The starting design is a 66-residue minibinder that rests its first and third helices against a largely acidic surface of its target, a DUF6036 domain-containing protein from Actinomycetes. All structures here are modeled, and every statement about binding is a prediction drawn from them, not a measurement.

Target: MTRQQLAHLLRRACAVVGDVDVLVLGSQSILGSFDENELPPQATASQEADIAFVNDPARDKADHVDVAIGEMSDFHRSNGVYAEGVHIDTAILPNGWRDRLVSWTVESSRPAKPRFLEPHDLAVAKLAAGREKDKAFVAALIRSGLLDVGVIQARVLLLPEETDPRIGQRIAAWLNYYGAGNHSS

Starting design: VRFAAFMEAKRKNRELLRRLQEAPSGEEARRLIREFARELEGEDKREAFARFLRAYAPLLEKILAR

Computed backbone of the complex, before any changes:
């Protein structure tokens, strides 16, 4: 999606939930750091924005997002984009990710104060999910020069200790294959 | 792991919602809900379904009133 589409979606999410501190996760988090014109097609293909709120202990804000602006909502039909309500505690993220969050200056998102995953933390979350589309997303960003393999490797070492160690091992193996010059689009 | 299971449960709940909107009657919609609920396996899927029912209650009430 575009930055303007995401800004419109974030303003609506903020209004529905009554909370300006919206967090964007998933592939469209990359729009916090880069304009859609700077990104490869694989990075902007999704019409889904994964939305969380830092203060959502009952997870009700995520549910309200799904109903009001989710897939099959009137918002989705009218705008061609939609949100997915998610929870911070379901994401696999490197330690310190909160301190690396990115903000943007897109006025049409006001009064929302959206924060976005830093691109290398996003890459780790995608590789932890490990679907072929997630790997393709990260590979496209690396090929475009927008991600640094060495920074991703460093972030994998910051995965929380309770994380299944097979996740970090799988990511490290994929990065070593890619870093050895064997990469495809 | 919990993230993948959570997203799969939400995907299945959205497919149920699509079927409910297409149901010819409230009676058929109730049957679809009961059958879906009986086939749920695992606490994560049951929790996700309970949340789905609460969140979509106004829409489901309209569908079931058909």
């Amino acid at each position: 999606m575009t930055r303007q589409q995401l800004a419109h979606l974030l303003r609506r999410a903020c209004a529905v939930v009554g909370d300006v501190d919206v967090l964007v996760l998933g592939s469209q988090s990359i729009l916090g750091s880069f304009d859609e014109n700077e990104l490869p097609p694989q990075a902007t293909a999704s019409q889904e924005a994964d939305i969380a709120f830092v203060n959502d202990p009952a997870r009700d804000k995520a549910d309200h997002v799904d109903v009001a602006i989710g897939e099959m909502s009137d918002f989705h039909r009218s705008n061609g984009v939609y949100a997915e309500g998610v929870h911070i505690d379901t994401a696999i993220l490197p330690n310190g990710w909160r301190d690396r969050l990115v903000s943007w200056t897109v006025e049409s998102s006001r009064p929302a104060k959206p924060r976005f995953l830093e691109p290398h933390d996003l890459a780790v979350a995608k590789l932890a999910a490990g679907r072929e589309k997630d790997k393709a997303f990260v590979a496209a960003l690396i090929r475009s020069g927008l991600l640094d393999v060495g920074v991703i490797q460093a972030r994998v070492l910051l995965l929380p200790e309770e994380t299944d160690p097979r996740i970090g091992q799988r990511i490290a193996a994929w990065l070593n294959y890619y870093g050895a010059g064997n990469h495809s689009s | 792991v919990r993230f993948a299971a959570f997203m799969e449960a939400k995907r299945k709940n959205r497919e149920l919602l699509r079927r409910l909107q297409e149901a010819p009657s409230g009676e058929e919609a109730r049957r679809l809900i009961r059958e879906f609920a009986r086939e749920l396996e695992g606490e994560d899927k049951r929790e996700a379904f309970a949340r789905f029912l609460r969140a979509y209650a106004p829409l489901l009430e309209k569908i079931l009133a058909r």

On the binder's first helix, Phe3 lies against target Thr90, Met7 against target Glu84 and Arg18 against target Met72. Binder Lys10 forms salt bridges with target Asp66 and Glu84, as Arg14 does with target Glu71 and Glu84. From the third helix, Arg51 pairs with target Asp63, and Tyr56 leans on target Val67.

Each step mutates the template, meaning the best design so far. Residues belong to the binder unless marked as the target's.

## Step 1: Positions 7, 18 and 51

What does Met7→Ile/Arg18→Val/Arg51→Ile do?

It brings a large predicted loss, with no reliable placement on the target. Isoleucine cannot reproduce Arg51's salt bridge to target Asp63 or its hydrogen bond to the target Ala58 backbone. The other mutations also replace contacting residues, so the cause is not isolated.

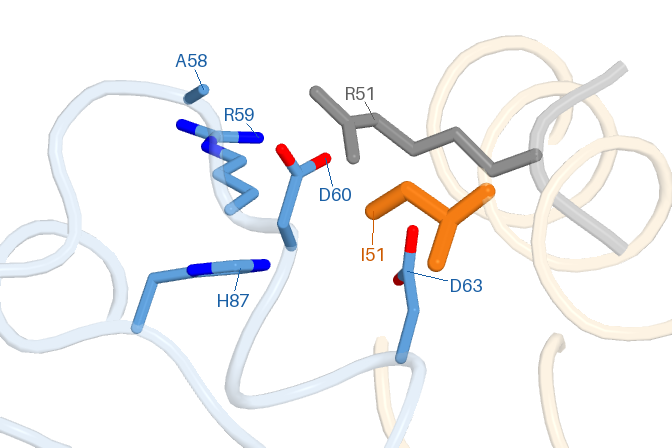
Arg51→Ile, with the old side chain gray, the new one orange, and target residues including Ala58, Arg59 and Asp63 blue. Here and below, any dashes link polar atoms that lie close in one sampled model; the text goes by what most predictions agree on, which may be fewer bonds.

## Step 2: Position 65

Does Ala65→Arg matter?

Predicted affinity is essentially unchanged, and the template stays. At this end of the third helix, neither side chain makes lasting contact with the target.

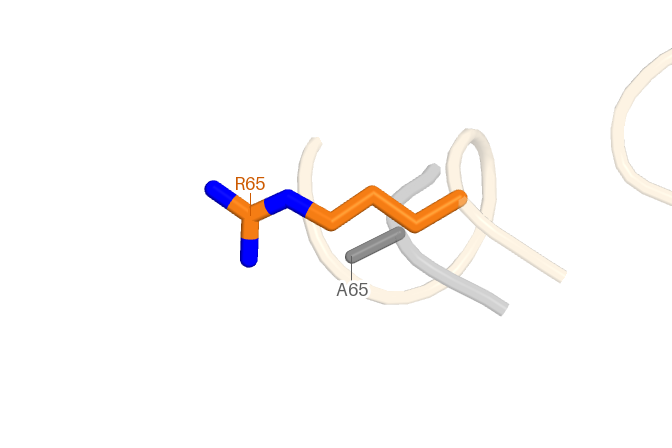
Ala65→Arg, with no target residue near enough to draw.

## Step 3: Position 10

How does Lys10→Arg fare?

Predicted affinity falls sharply, and no trustworthy bound structure emerges. Besides its salt bridges, Lys10 donates a hydrogen bond to the target Gly85 backbone. Arginine keeps the charge, so its broader, flat tip probably fits poorly where lysine's compact amino group sits.

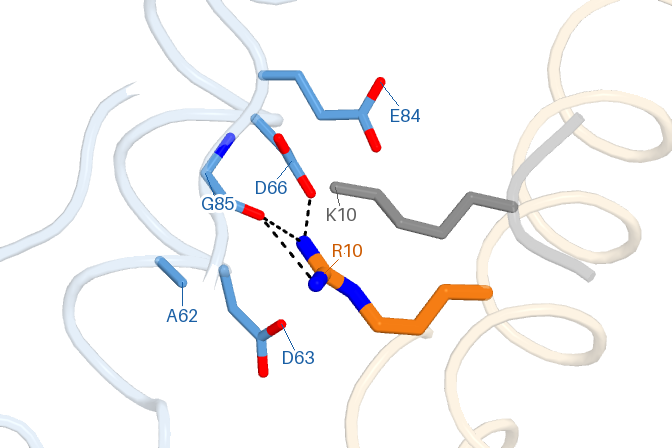
Lys10→Arg among target Asp66, Glu84 and Gly85.

## Step 4: Positions 1, 2 and 7

What comes of Val1→Met/Arg2→His/Met7→Lys?

The result is a predicted gain, and this variant becomes the template. Lys7 still lies against target Glu84, as methionine does, but adds salt bridges to Glu48 and Asp50 in the target's strands. Met1 only grazes target Thr90, and His2 has no consistent partner. The new charge pairing is the likeliest explanation, though the mutations are not tested separately.

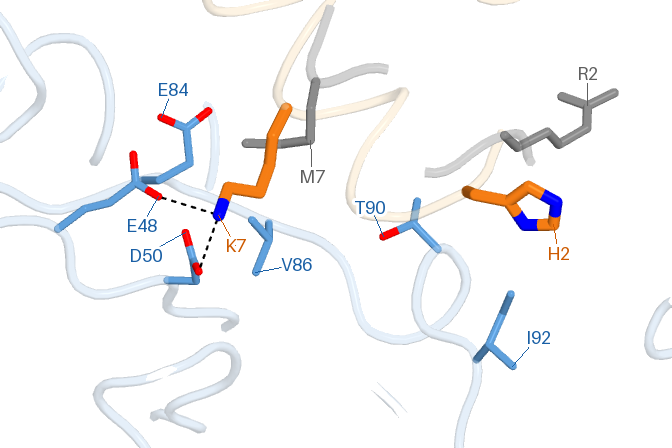
Met7→Lys and Arg2→His with target Glu48, Asp50, Glu84 and Ile92.

## Step 5: Position 55

What happens with Ala55→Pro?

A large predicted loss follows, leaving the binder's placement uncertain. Ala55 only brushes target Asp63 and Val67, but proline lacks the backbone hydrogen a helix uses for bonding. It may distort the third helix, which carries Arg51 and Tyr56.

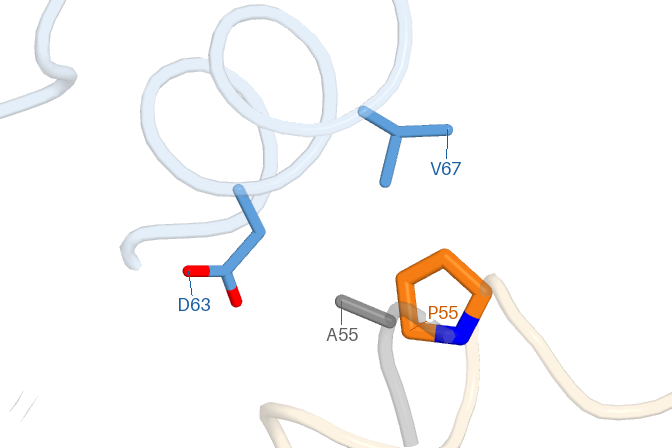
Ala55→Pro beside target Asp63 and Val67.

## Step 6: Positions 1, 6 and 10

How does Met1→Phe/Phe6→Trp/Lys10→His compare with the template?

Predicted affinity falls steeply, with no dependable complex. Histidine is shorter than lysine and mostly neutral, so it probably forfeits Lys10's salt bridges. Tryptophan may also crowd the spot where Phe6 meets target His87.

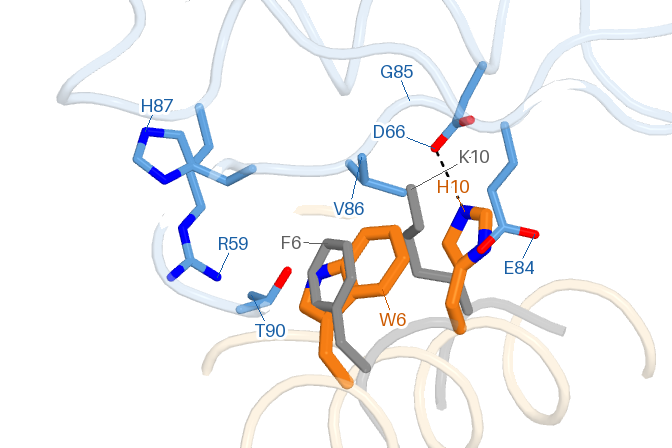
Phe6→Trp and Lys10→His with target Asp66, Glu84 and His87.

## Step 7: Positions 3, 27 and 56

What is the effect of Phe3→Tyr/Glu27→Asp/Tyr56→Phe?

It is a predicted loss. Tyr3 keeps Phe3's contact with target Val86 and Thr90 and adds a hydrogen bond to target Asp50. Phe56 still touches target Val67 but, lacking a hydroxyl, loses the hydrogen bond to the target Asp66 backbone. Arg14 also trades its salt bridges for hydrogen bonds to the target backbone. These losses may outweigh the additions, though no mutation is isolated. Position 27, on the second helix, stays out of the interface.

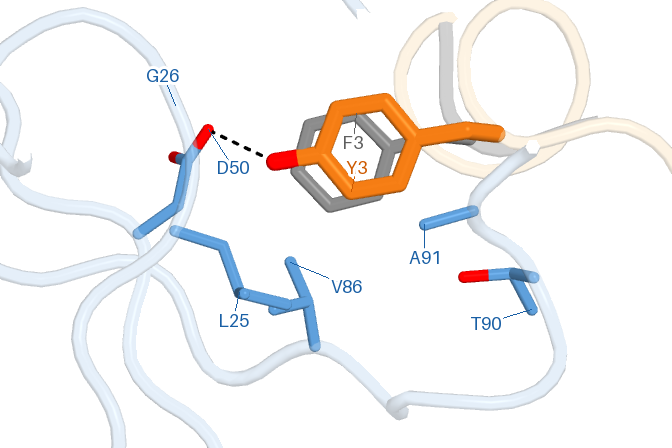
Phe3→Tyr with target Asp50, Val86, Thr90 and Ala91.

## Step 8: Position 7

Where does Lys7→His lead?

Predicted affinity falls. His7 remains against target Glu84, but the salt bridges to target Glu48 and Asp50 disappear. This single mutation suggests that the site rewards positive charge and reach beyond simple packing.

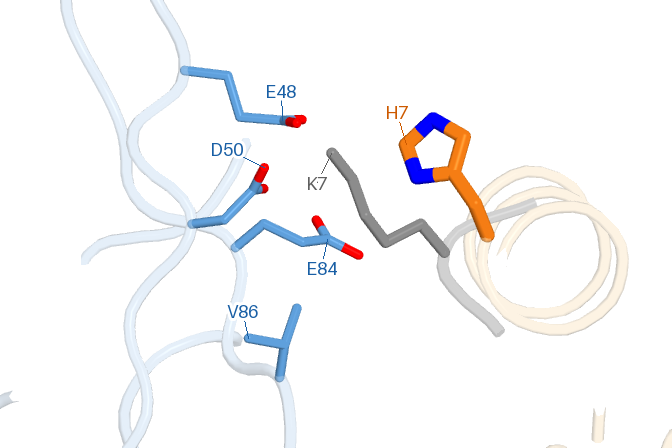
Lys7→His near target Glu48, Asp50 and Glu84.

## Step 9: Positions 3, 10 and 18

What about Phe3→His/Lys10→Val/Arg18→Val?

The predicted loss is large, and the binder has no convincing position. Valine cannot supply Lys10's charge, and histidine is more polar than the Phe3 ring that covers target Val86. Either could contribute, as could shortening residue 18 beside target Met72.

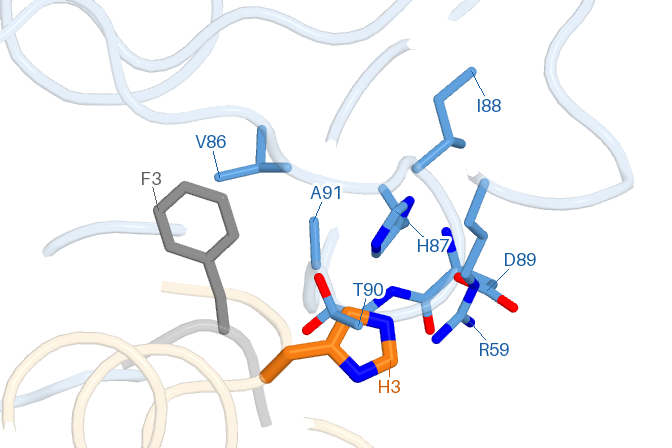
Phe3→His, with the variant overlaid on the template's pose, near target Val86, His87 and Thr90.

## Step 10: Positions 2, 7 and 17

How does His2→Met/Lys7→Tyr/Leu17→Glu turn out?

Predicted affinity falls far below the template's, without a credible bound arrangement. Tyrosine cannot keep Lys7's salt bridges. Leu17 only skims target Met72, but glutamate there may be repelled by the acidic surface. Their separate effects are unknown.

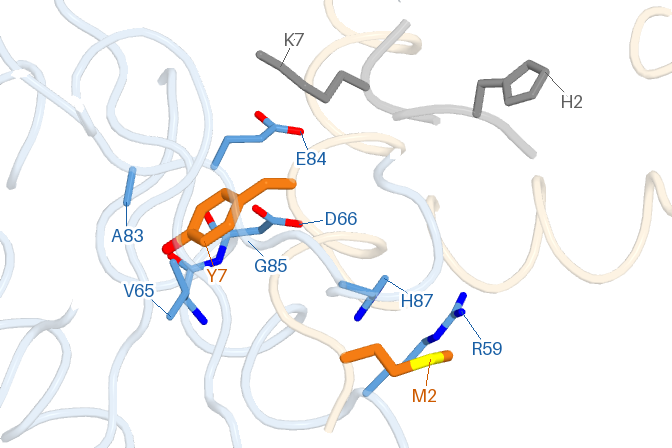
Lys7→Tyr and His2→Met, with the variant overlaid on the template's pose, near target Asp66, Glu84 and His87.

## Step 11: Position 10 again

What does Lys10→Arg do in the current template?

It again gives a large predicted loss and no reliable complex. Even with Lys7 present, arginine apparently cannot take lysine's place among target Asp66, Glu84 and Gly85.

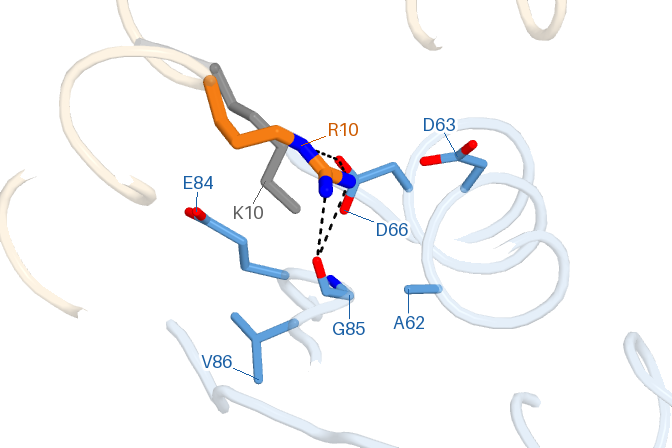
Lys10→Arg with target Asp63, Asp66, Glu84 and Gly85.

## Step 12: Positions 3, 18 and 56

What follows from Phe3→Ser/Arg18→Trp/Tyr56→Leu?

Predicted affinity falls heavily, and the binding mode is unresolved. Serine removes the ring lying on target Val86 and Thr90, leucine lacks Tyr56's hydroxyl, and tryptophan adds bulk by target Met72. Any of these may be responsible.

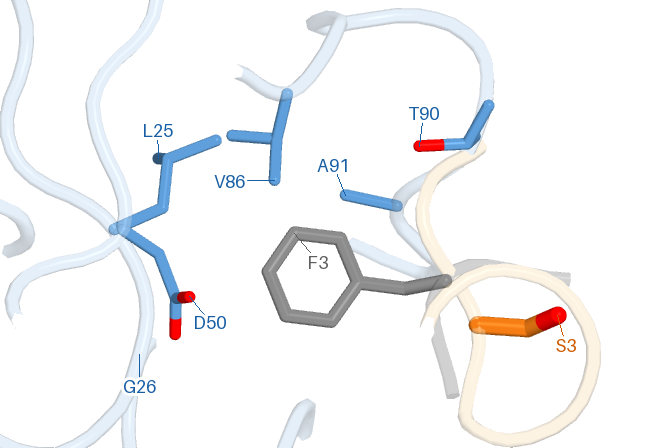
Phe3→Ser, with the variant overlaid on the template's pose, near target Asp50, Val86 and Thr90.

## Step 13: Position 14

Does Arg14→Tyr make a difference?

Predicted affinity holds about level, so the template keeps arginine. Tyr14 gives up the salt bridges to target Glu71 and Glu84 and settles against target Met72. Meanwhile, Arg18 pairs with target Glu71 and Lys7 with target Glu84, which plausibly compensates.

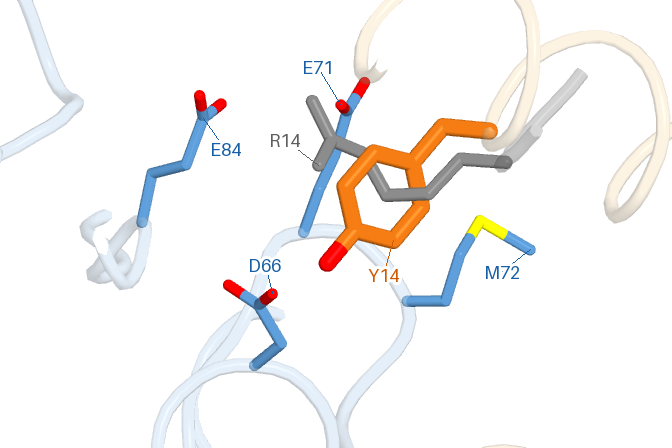
Arg14→Tyr beside target Glu71, Met72 and Glu84.

## Step 14: Position 48

How does the design respond to Ala48→Glu?

Predicted affinity rises sharply, making this the new template. Alanine has no lasting target contact, whereas binder Glu48 reaches from the third helix to form a salt bridge with Arg59 in a target loop. Target Glu84 also switches its salt bridge from Lys10 to Lys7. The likely benefit is matching a positive residue on an otherwise acidic surface.

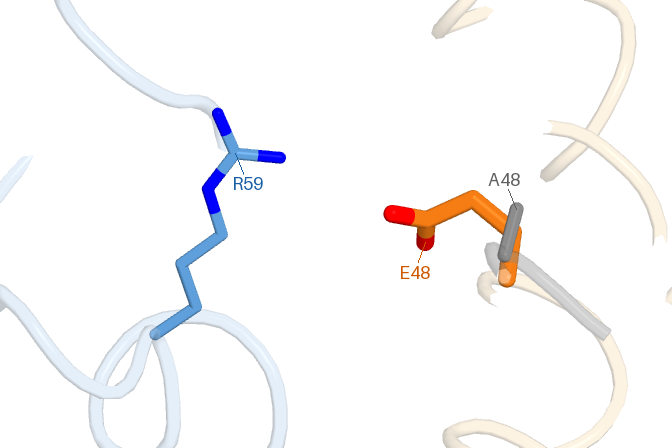
Binder Ala48→Glu beside target Arg59.

## Step 15: Positions 10, 18 and 55

What does Lys10→Arg/Arg18→Met/Ala55→Ile yield?

It yields a large predicted loss, with no secure placement. Lys10→Arg, which alters the contact with target Asp66 and Gly85, has this effect alone in earlier templates and may suffice here. Little can be inferred about the other mutations.

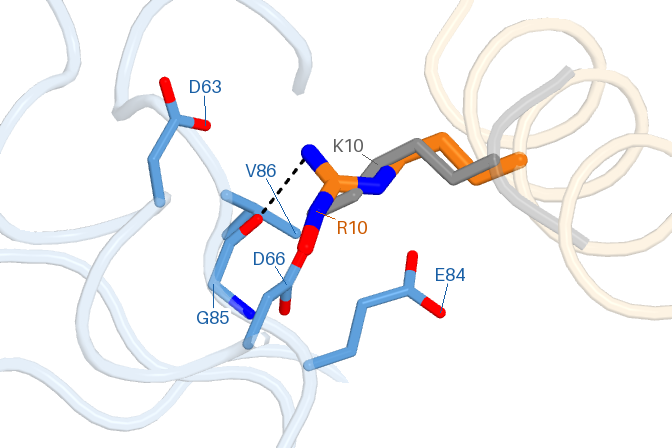
Lys10→Arg near target Asp66, Glu84 and Gly85.

## Step 16: Positions 1, 10 and 56

How does Met1→Phe/Lys10→His/Tyr56→Met fare?

Predicted affinity falls a long way, and the complex cannot be modeled with confidence. Lys10 and Tyr56 both hold target Asp66, by its side chain and backbone respectively, so replacing them together may release that target helix.

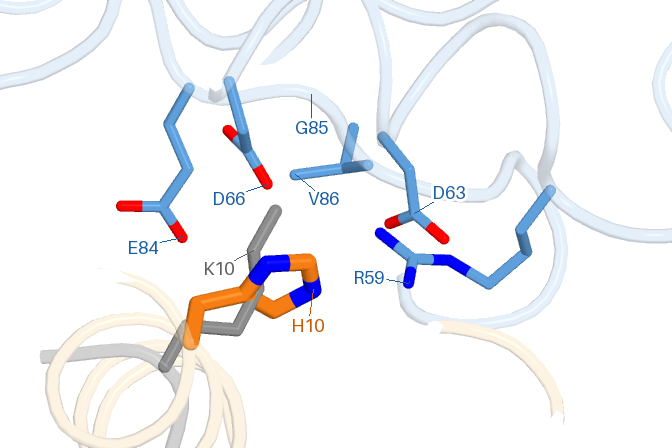
Lys10→His with target Asp66, Glu84 and Gly85.

## Step 17: Position 6

What happens with Phe6→Asn?

The predicted loss is large. Phe6 spreads across target Val86, His87 and Thr90, while the small, polar asparagine reaches only Thr90. Salt bridges also shift: Arg51 loses target Asp60, and Lys10 replaces Lys7 at target Glu84. Binder Glu48 comes close to the like-charged target Asp63. The ring probably both buries surface and steadies the binder's orientation.

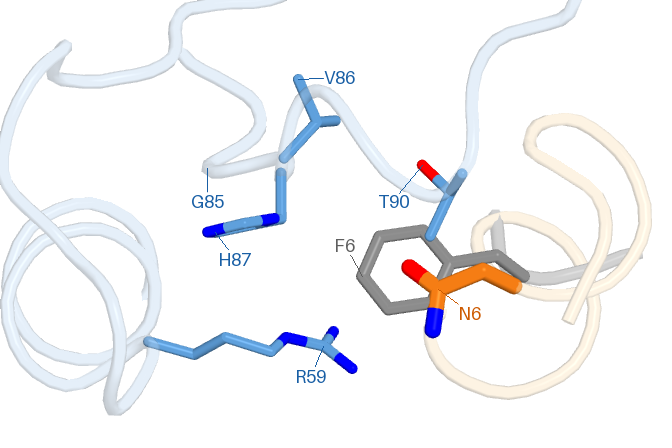
Phe6→Asn against target Val86, His87 and Thr90.

## What does this target want from a binder?

The best design carries Val1→Met/Arg2→His/Met7→Lys/Ala48→Glu, a large predicted gain over the start.

Its sequence: MHFAAFKEAKRKNRELLRRLQEAPSGEEARRLIREFARELEGEDKREEFARFLRAYAPLLEKILAR

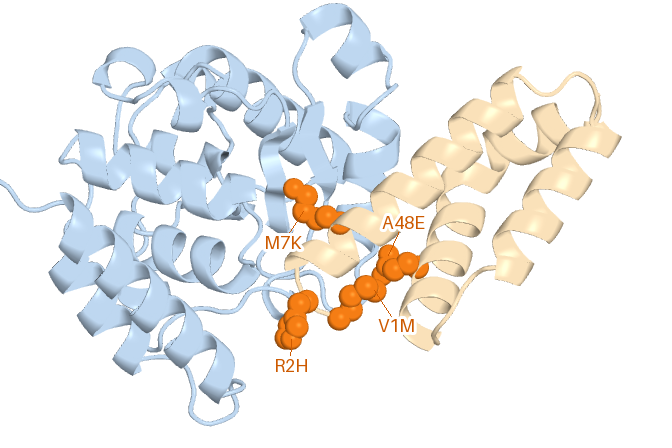
The final complex, with the target pale blue, the binder pale orange and side chains that differ from the start as orange spheres.

The predictions favor a first helix that combines aromatic packing with well-placed positive charge. Phe3 and Phe6 cover the target loop around Val86 and Thr90, with the more direct evidence for Phe6. Lys7 serves target Glu48, Asp50 and Glu84, while position 10 appears to need lysine itself for target Asp66 and Gly85. On the third helix, the favored design pairs binder Glu48 with target Arg59. It also keeps Arg51 by target Asp60 and Asp63, and Tyr56's hydroxyl at the target Asp66 backbone, though neither is mutated alone.

Position 14 tolerates tyrosine and position 65 arginine, without predicted benefit. The predictions argue against replacing Lys10, even with arginine, removing the charge at position 7, putting a small polar residue at position 6, or placing proline at position 55 in the third helix.